The target was an N-acetyltransferase domain-containing protein from Rhodobacterales.

Target sequence: MNNTVENIYKTPCLTIRNFADSDWKRLQGFGGKPQVARMMMSLKSPWSEQDVKIWMKRAPYCGRLGFRAGIYLGADLIGFVGIGGNPASCAYAIDPDYWGKGYASEAFHGLLSHCFKHLGLEFVEADHFTDNPASGRILQKSGFVQTGTDMGESAARLEPAPNITYRLTKSQFKAKTDEIS

Starting antibody Fv, with its heavy (H:) and light (L:) chains each numbered sequentially: VH: DVQLQESGPSLVKPSQTLSLTCSVTGDSLTRRKWSWIRKFPGNRLEYMGYVFDGDVTYYNPSLKSRISITRDTSKNQYYLDLNSVTTEDTATYYCANLNKAYWGQGTLVTVSA VL: DIVLTQSPATLSVTPGNSVSLSCRASQSVGSSLHWYQQKSHESPRLLIKYATQLDSGIPSRFRGRGRGTRFRLSINSVETEDFGMYFCQQSNALPLTFGGGTKLEIK

A model of the two together, with the target as the first chain:
């Protein structure tokens, strides 16, 4: 066996790695909740076993951009991160039971650091629905600059909803990280 | 300017698969639901389904076992496959993004022996 | 499925007169009801979104009203380019559904 990467990166509290096949039930459980799925593009609510398994396998990390990965607190899958597309776009989600503990910021900063430093990322886009202002705060703390507003779509929403769009360059990320440290 | 254009055969035999392509210009396929709708003789419109980011799909239950909607973001195209067609599938087929009110011109597909 | 019933099926009018078209939903759709115009051999064109909002570039003679299960499209002083089919469409539940249409024709 071969080139499977167990860990993509680690943070003080978290390990980011590819999903295990057995993670589908845990992922369905938190990702299928309306309060999570409605804030994300490609999560359904309710989220069937078949759909979760397909989603979970689409973009494993293979040492390059274009992946989704699990966020683990010890052995516990508590969320996921993702980056892909051209231009690249990124996203994250945390199980509501683990909100308010800084895990989203920690995992997301690690994602950006890994991709900018090791995977040749030069800039990345992101957005959040206006009814999810916490995501906006995390994006701005990472150095994202608002580029506009639009009407975003979601698999968990029948109609488009207002969103705010952002962009982050490698130099903006470095400047923001230096400012904090 | 966003434009959608359907292409594919105008005549399909019963029991075959109806395959259509929608070519999109002026917008990216990403982050938007891209739908197929058909209009039967007599002007009845039926929503068939969509494909979305992550290749997430929705299919009208009336068509679930026969329909597939896929996309190719590198070509900025998305596709309809409707299996096992009958004469009752004769309709004008539209590709659309209903949230932005983008519609193709429509293509008449006749199912006849 | 939410059934949308449009009436009348056909409406004959002399240009310059005003008309009103009805759409009734089998269950509440809130404000998630839209109106399209479709002329022969053309694609549908959005007129009114979310029951009352005029889409960009649509003449102000078109007006939408309603909420819940009962909706109307009014055309003040019909012009010759207004003849054709009119459909309502709901986006409150999947599958999305359309009304059977009202044909607006010259008297």
């Amino acid at each position: 066996m071969n080139n499977t990467v167990e860990n993509i990166y680690k943070t003080p509290c978290l390990t980011i790695r590819n999903f295990a096949d057995s993670d589908w039930k845990r992922l369905q459980g938190f990702g299928g909740k309306p309060q999570v799925a409605r804030m994300m593009m490609s999560l359904k609510s309710p989220w069937s076993e078949q759909d979760v398994k397909i989603w979970m396998k689409r973009a494993p990390y293979c040492g390059r951009l274009g992946f989704r990965a699990g966020i683990y607190l010890g052995a516990d899958l508590i969320g996921f991160v993702g980056i892909g597309g051209n231009p690249a776009s990124c996203a994250y989600a945390i199980d509501p039971d683990y909100w308010g503990k800084g895990y989203a910021s920690e995992a997301f900063h690690g994602l950006l650091s890994h991709c900018f430093k090791h995977l040749g990322l030069e800039f990345v886009e992101a957005d959040h629905f206006t009814d999810n202002p916490a995501s906006g705060r995390i994006l701005q703390k990472s150095g994202f600059v608002q580029t506009g507003t639009d009407m975003g779509e979601s698999a968990a929403r029948l109609e488009p909803a207002p969103n705010i769009t952002y962009r982050l360059t490698k130099s903006q990320f470095k400047a923001k990280t230096d400012e904090i440290s | 300017d966003v434009q959608l254009q359907e292409s594919g055969p105008s005549l399909v035999k019963p029991s075959q698969t109806l395959s259509l392509t929608c070519s999109v210009t002026g917008d990216s396929l990403t982050r938007r639901k891209w739908s197929w709708i058909r209009k039967f003789p007599g002007n009845r419109l039926e929503y068939m389904g969509y494909v979305f980011d992550g290749d997430v799909t929705y299919y009208n239950p009336s068509l679930k076992s026969r329909i597939s909607i896929t996309r190719d973001t590198s070509k900025n195209q998305y596709y309809l496959d409707l299996n096992s067609v009958t004469t009752e599938d004769t309709a004008t087929y539209y590709c659309a993004n209903l949230n932005k009110a983008y519609w193709g011109q429509g293509t008449l597909v006749t199912v006849s022996a | 499925d939410i059934v949308l019933t449009q009436s009348p099926a056909t409406l004959s009018v002399t240009p310059g007169n005003s008309v009103s078209l009805s759409c009734r939903a089998s269950q509440s759709v809130g404000s998630s009801l839209h109106w399209y115009q479709q002329k022969s051999h053309e694609s549908p064109r959005l007129l009114i979104k979310y029951a009352t909002q005029l889409d960009s570039g649509i003449p102000s003679r078109f007006r939408g009203r309603g909420r819940g299960t009962r909706f109307r499209l009014s055309i003040n002083s019909v012009e010759t380019e207004d003849f054709g089919m009119y459909f309502c469409q709901q986006s409150n539940a999947l599958p999305l559904t359309f009304g059977g249409g009202t044909k607006l024709e010259i008297k």

All structures and binding effects described here were predicted by computation rather than measured.

## Mutant 1: L:p.Ser31Arg

With L:p.Ser31Arg, the predicted interaction was essentially undisturbed. Neither serine nor the longer arginine made steady contact with the target from this CDR-L1 position, and the starting design stayed.

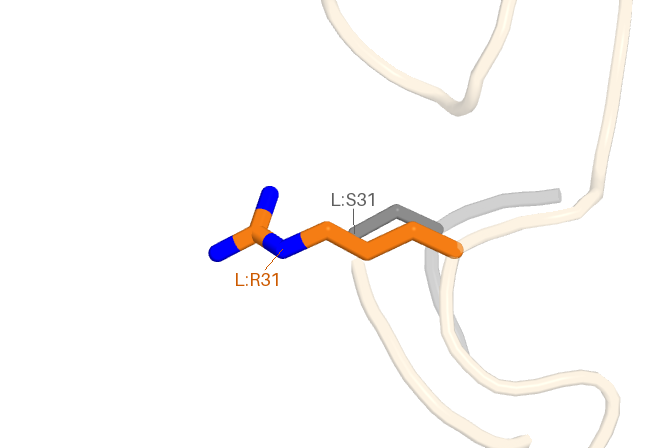
L:p.Ser31Arg, with no target residue near enough to draw; close-ups show old side chains in gray, new ones in orange and target residues in blue. In every panel, a dashed line is a polar contact in that particular model; the discussion ignores those that don't recur across predictions.

## Mutant 2: L:p.Tyr50Arg

The L:p.Tyr50Arg variant showed about the same predicted binding. In CDR-L2, L:Tyr50 had packed against Glu159 of the target (target residues carry no prefix), whereas arginine formed a salt bridge with it. The two contacts seemed of similar value, and tyrosine stayed.

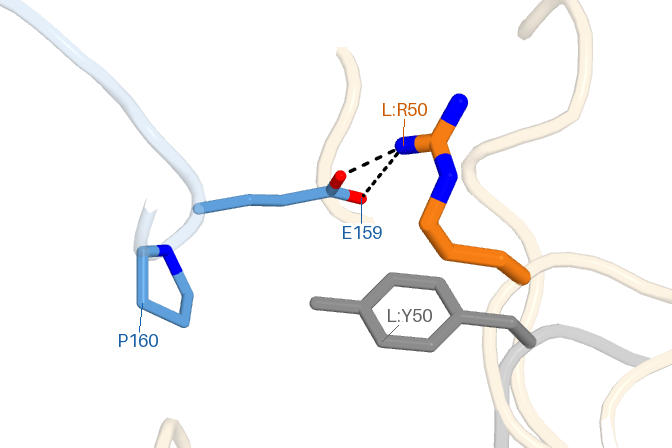
L:p.Tyr50Arg beside target Glu159 and Pro160.

## Mutant 3: H:p.Tyr50Leu and H:p.Asn99Leu

H:p.Tyr50Leu with H:p.Asn99Leu was a probable impairment in the model. In CDR-H2, H:Tyr50 had grazed Ala155, a touch that leucine lost. In CDR-H3, H:Leu99 still packed on Glu153 and Pro160 but could not keep asparagine's hydrogen bond to Glu153. L:Ser91 also stopped packing on Glu159. Neither substitution could be blamed alone, and both were dropped.

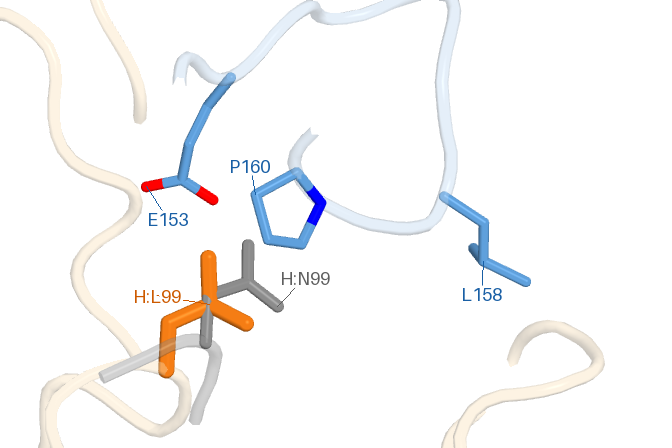
H:p.Asn99Leu among target Glu153, Leu158 and Pro160.

## Mutant 4: H:p.Ala101Gly

Following H:p.Ala101Gly, predicted affinity increased over the best design so far. The contacts did not explain this: neither residue steadily touched the target, and H:Asn99 stopped packing on Glu153. Glycine may have given CDR-H3 useful backbone freedom. It was carried forward.

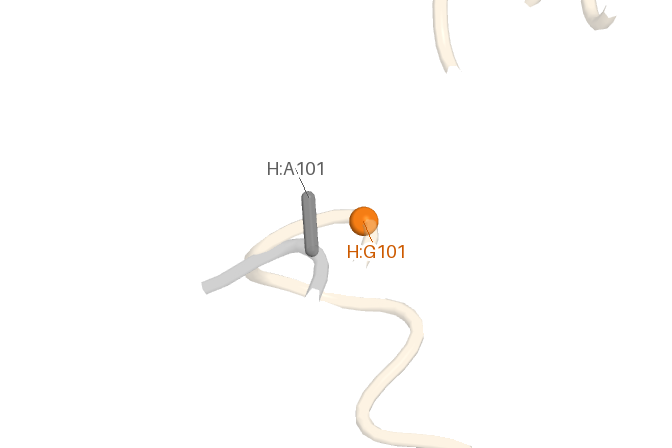
H:p.Ala101Gly, with no target residue close enough to show.

## Mutant 5: H:p.Arg32Gly and H:p.Lys33Tyr

The binder with H:p.Arg32Gly and H:p.Lys33Tyr was predicted to underperform the best design so far. In CDR-H1, H:Arg32 had only brushed Glu153, but H:Lys33 had hydrogen-bonded to the backbone of Ser154 and Arg157 and, through its own backbone, to Glu153. The mutant adopted a different pose, with H:Tyr33 against Thr11 and Pro12 and H:Gly32 out of steady contact. The pair had apparently removed an anchor, and was discarded.

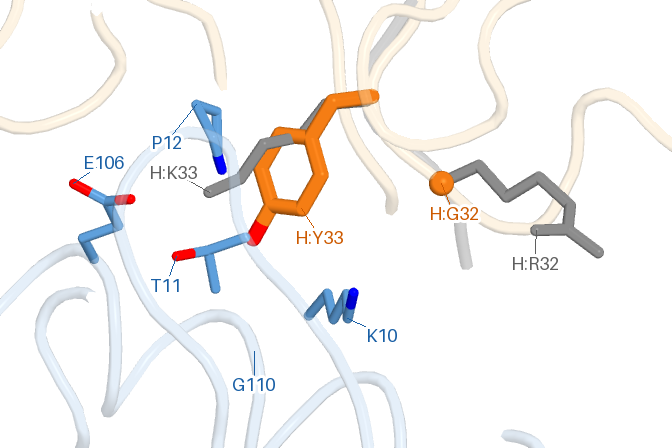
H:p.Arg32Gly and H:p.Lys33Tyr, with the old binder overlaid on the new pose near target Lys10, Thr11 and Pro12.

## Mutant 6: H:p.Asp55Asn and L:p.Ser91Asp

Due to H:p.Asp55Asn and L:p.Ser91Asp, the predicted interaction was severely undermined. Neutral asparagine in CDR-H2 lost the salt bridge to Arg58, on a target helix. In CDR-L3, a hydroxyl that had hydrogen-bonded to Glu159 became a carboxylate pressed against that same acid. Repulsion was a plausible cause, though the substitutions were not tested separately. Neither was kept.

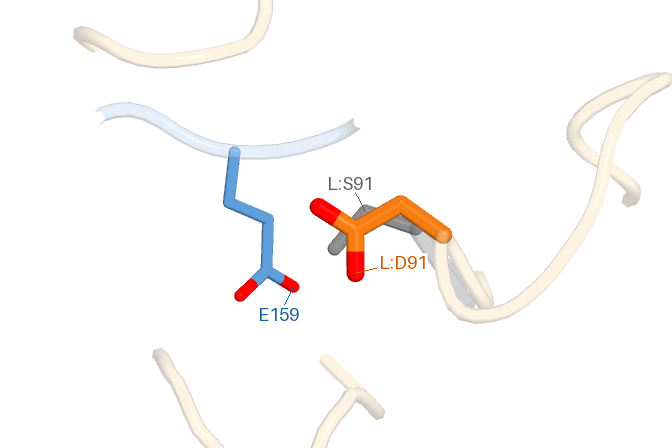
L:p.Ser91Asp next to target Glu159.

## Mutant 7: H:p.Asn99Phe and H:p.Lys100Arg

The variant with H:p.Asn99Phe and H:p.Lys100Arg showed better predicted binding. Phenylalanine gave up the hydrogen bond to Glu153 but spread its ring over Glu159 as well as Pro160, so that bond was evidently not indispensable. H:Lys100, paired with Asp150 at the start, had no steady contact by this stage. Arginine's broader charged tip formed that salt bridge and hydrogen-bonded to the Met151 backbone. Although H:Thr57 lost its backbone hydrogen bond to Lys44, both substitutions were carried forward, with their separate contributions unknown.

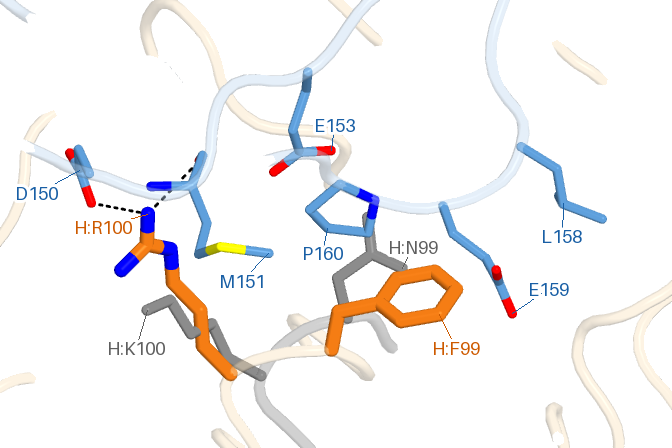
H:p.Asn99Phe and H:p.Lys100Arg with target Asp150, Met151, Glu153, Glu159 and Pro160.

## Mutant 8: H:p.Arg32Lys and H:p.Lys33Leu

H:p.Arg32Lys with H:p.Lys33Leu was a large probable impairment by the prediction. H:Lys32 packed on Glu153, which arginine had only skimmed. H:Leu33 kept the backbone bond to Glu153 but, lacking an amino group, lost the bonds to Ser154 and Arg157. New CDR-H2 contacts with Ser42, Lys44 and Arg58 did not compensate, and the pair was dropped. As in mutant 5, suspicion fell on losing H:Lys33, though its neighbor changed both times.

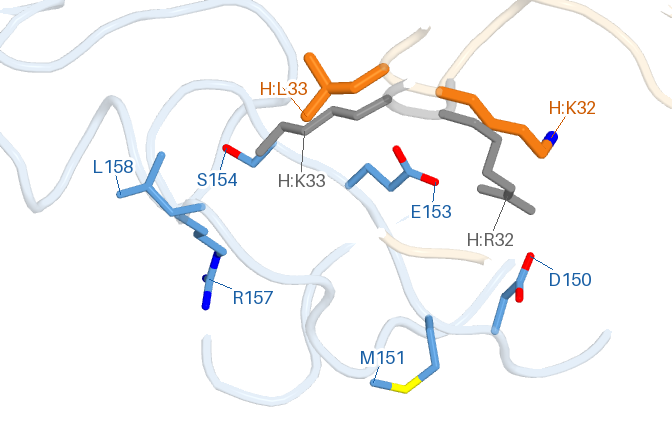
H:p.Arg32Lys and H:p.Lys33Leu near target Glu153, Ser154 and Arg157.

## Mutant 9: H:p.Asn97Tyr

After H:p.Asn97Tyr, computed affinity held at about the level of the best design so far. Asparagine had made no steady contact, while tyrosine reached out from CDR-H3 to pack on and hydrogen-bond with Glu153. However, H:Arg100 lost its bond to Met151, perhaps cancelling the gain. Asparagine stayed.

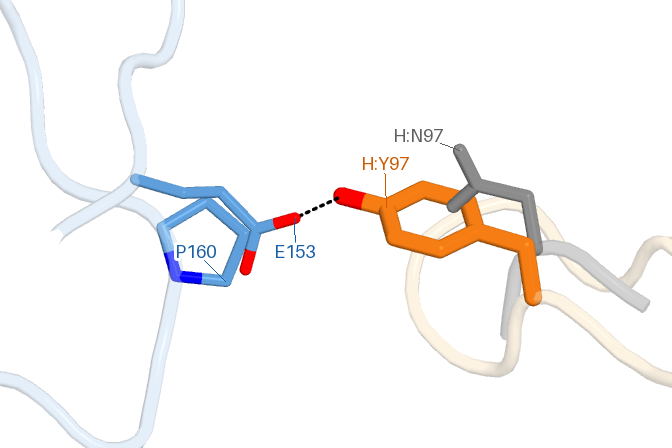
H:p.Asn97Tyr near target Glu153 and Pro160.

## Mutant 10: L:p.Ser91Thr

The binder with L:p.Ser91Thr was expected to roughly match the best design so far. Threonine retained a hydroxyl and, like serine, packed on and hydrogen-bonded to Glu159. A new bond from H:Arg32 to the Met151 backbone brought no clear benefit, and serine stayed.

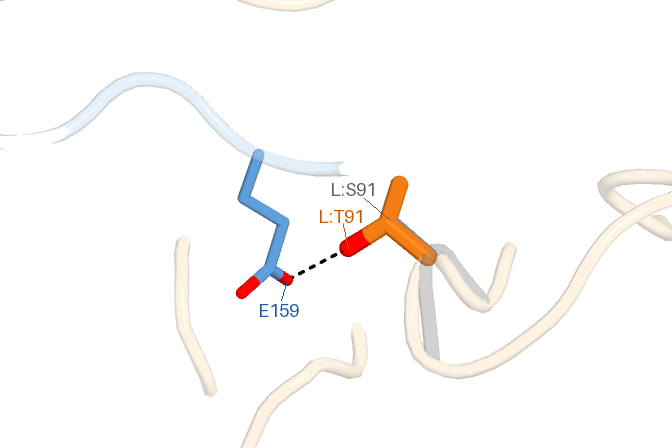
L:p.Ser91Thr beside target Glu159.

## Mutant 11: L:p.Leu94Phe

L:p.Leu94Phe left the modelled interaction largely undisturbed. Both side chains packed on Leu158 from CDR-L3, suggesting that leucine already supplied enough hydrophobic surface. H:Arg32 again gained a bond to the Met151 backbone, but the substitution was not adopted.

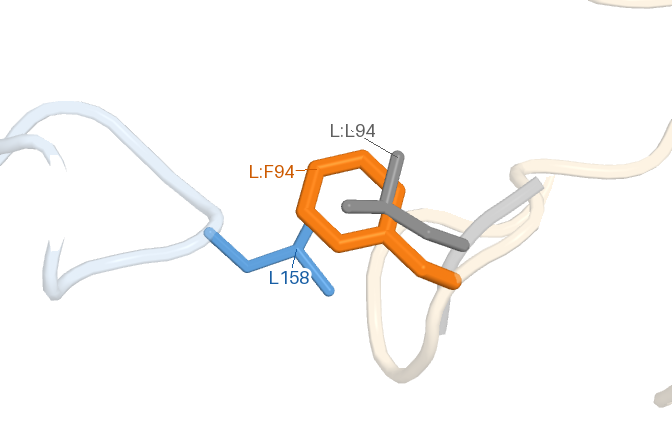
L:p.Leu94Phe against target Leu158.

## Mutant 12: H:p.Gly54Asp

The H:p.Gly54Asp variant showed better predicted binding. Glycine had offered only a backbone hydrogen bond from CDR-H2 to Arg58. Aspartate formed salt bridges with Arg58 and with Arg68 on a strand, hydrogen-bonded to Ser42, and packed on Ser42 and Arg58. Placing an acid beside two arginines likely explained the gain, and it was carried forward.

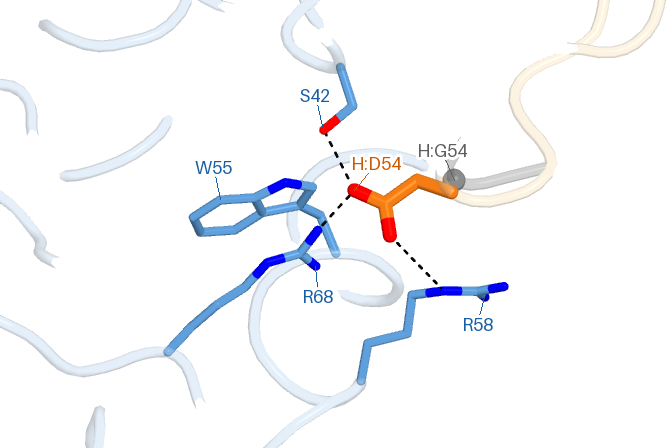
H:p.Gly54Asp among target Ser42, Trp55, Arg58 and Arg68.

## Mutant 13: L:p.Ala93Val

L:p.Ala93Val was a probable wash in the model. Like alanine, the bulkier valine only grazed Leu158 from CDR-L3, so alanine stayed.

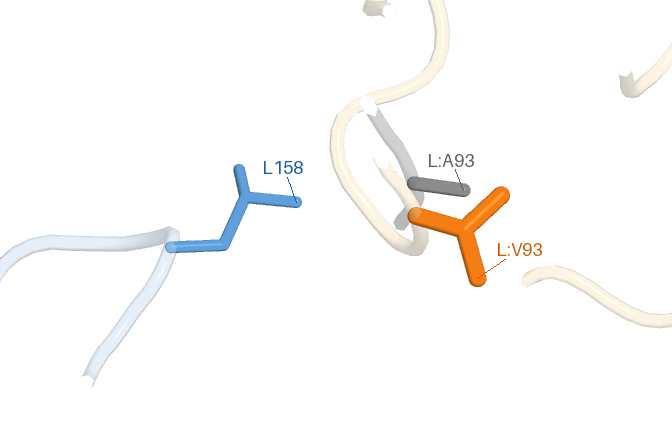
L:p.Ala93Val near target Leu158.

## Mutant 14: H:p.Asp55Glu

Following H:p.Asp55Glu, predicted affinity was roughly maintained relative to the best design so far. Glutamate kept the charge but lost the salt bridge to Arg58, while H:Arg32 gained one with Asp150. That trade, or the presence of H:Asp54 beside Arg58, may have cushioned the loss. Aspartate stayed.

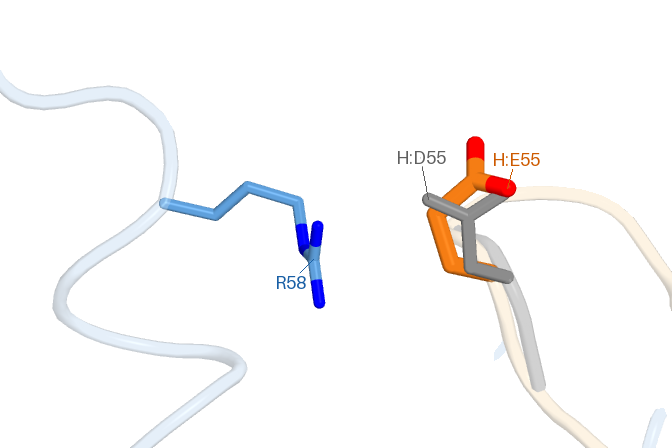
H:p.Asp55Glu beside target Arg58.

## What the target wants

The best design overall was mutant 12, combining H:p.Gly54Asp, H:p.Asn99Phe, H:p.Lys100Arg and H:p.Ala101Gly. Its interface was modelled with confidence, and its predicted binding was far better than at the start.

Final sequence: VH: DVQLQESGPSLVKPSQTLSLTCSVTGDSLTRRKWSWIRKFPGNRLEYMGYVFDDDVTYYNPSLKSRISITRDTSKNQYYLDLNSVTTEDTATYYCANLFRGYWGQGTLVTVSA VL: DIVLTQSPATLSVTPGNSVSLSCRASQSVGSSLHWYQQKSHESPRLLIKYATQLDSGIPSRFRGRGRGTRFRLSINSVETEDFGMYFCQQSNALPLTFGGGTKLEIK

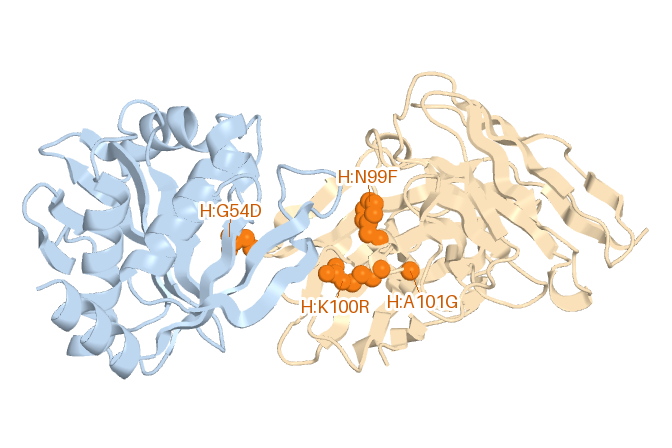
The final complex, with the target in pale blue, the binder in pale orange and side chains that differ from the start as orange spheres.

The predictions favored complementary charges: aspartate at H:54 facing Arg58 and Arg68, and arginine at H:100 facing Asp150, the latter introduced together with phenylalanine at H:99 over Glu159 and Pro160. They also favored glycine at H:101, for reasons the contacts did not reveal.

The target loop from Glu153 to Pro160 carried much of the interface. There the models favored keeping lysine at H:33 to bond with the loop's backbone, and accepted either small hydroxyl residue at L:91 for Glu159 and either leucine or phenylalanine at L:94 for Leu158. H:Arg31, H:Phe52 and H:Asp53 covered Met41, with H:Arg31 also engaging Ser89 and Asp127 and H:Phe52 resting on the loop, but none of these three was varied.

Extra bulk at L:31 or L:93 brought no predicted benefit. The changes to avoid, judging from paired substitutions only, were replacing H:Arg32 and H:Lys33, putting leucines at H:50 and H:99, and placing an acid against Glu159 while neutralizing H:Asp55.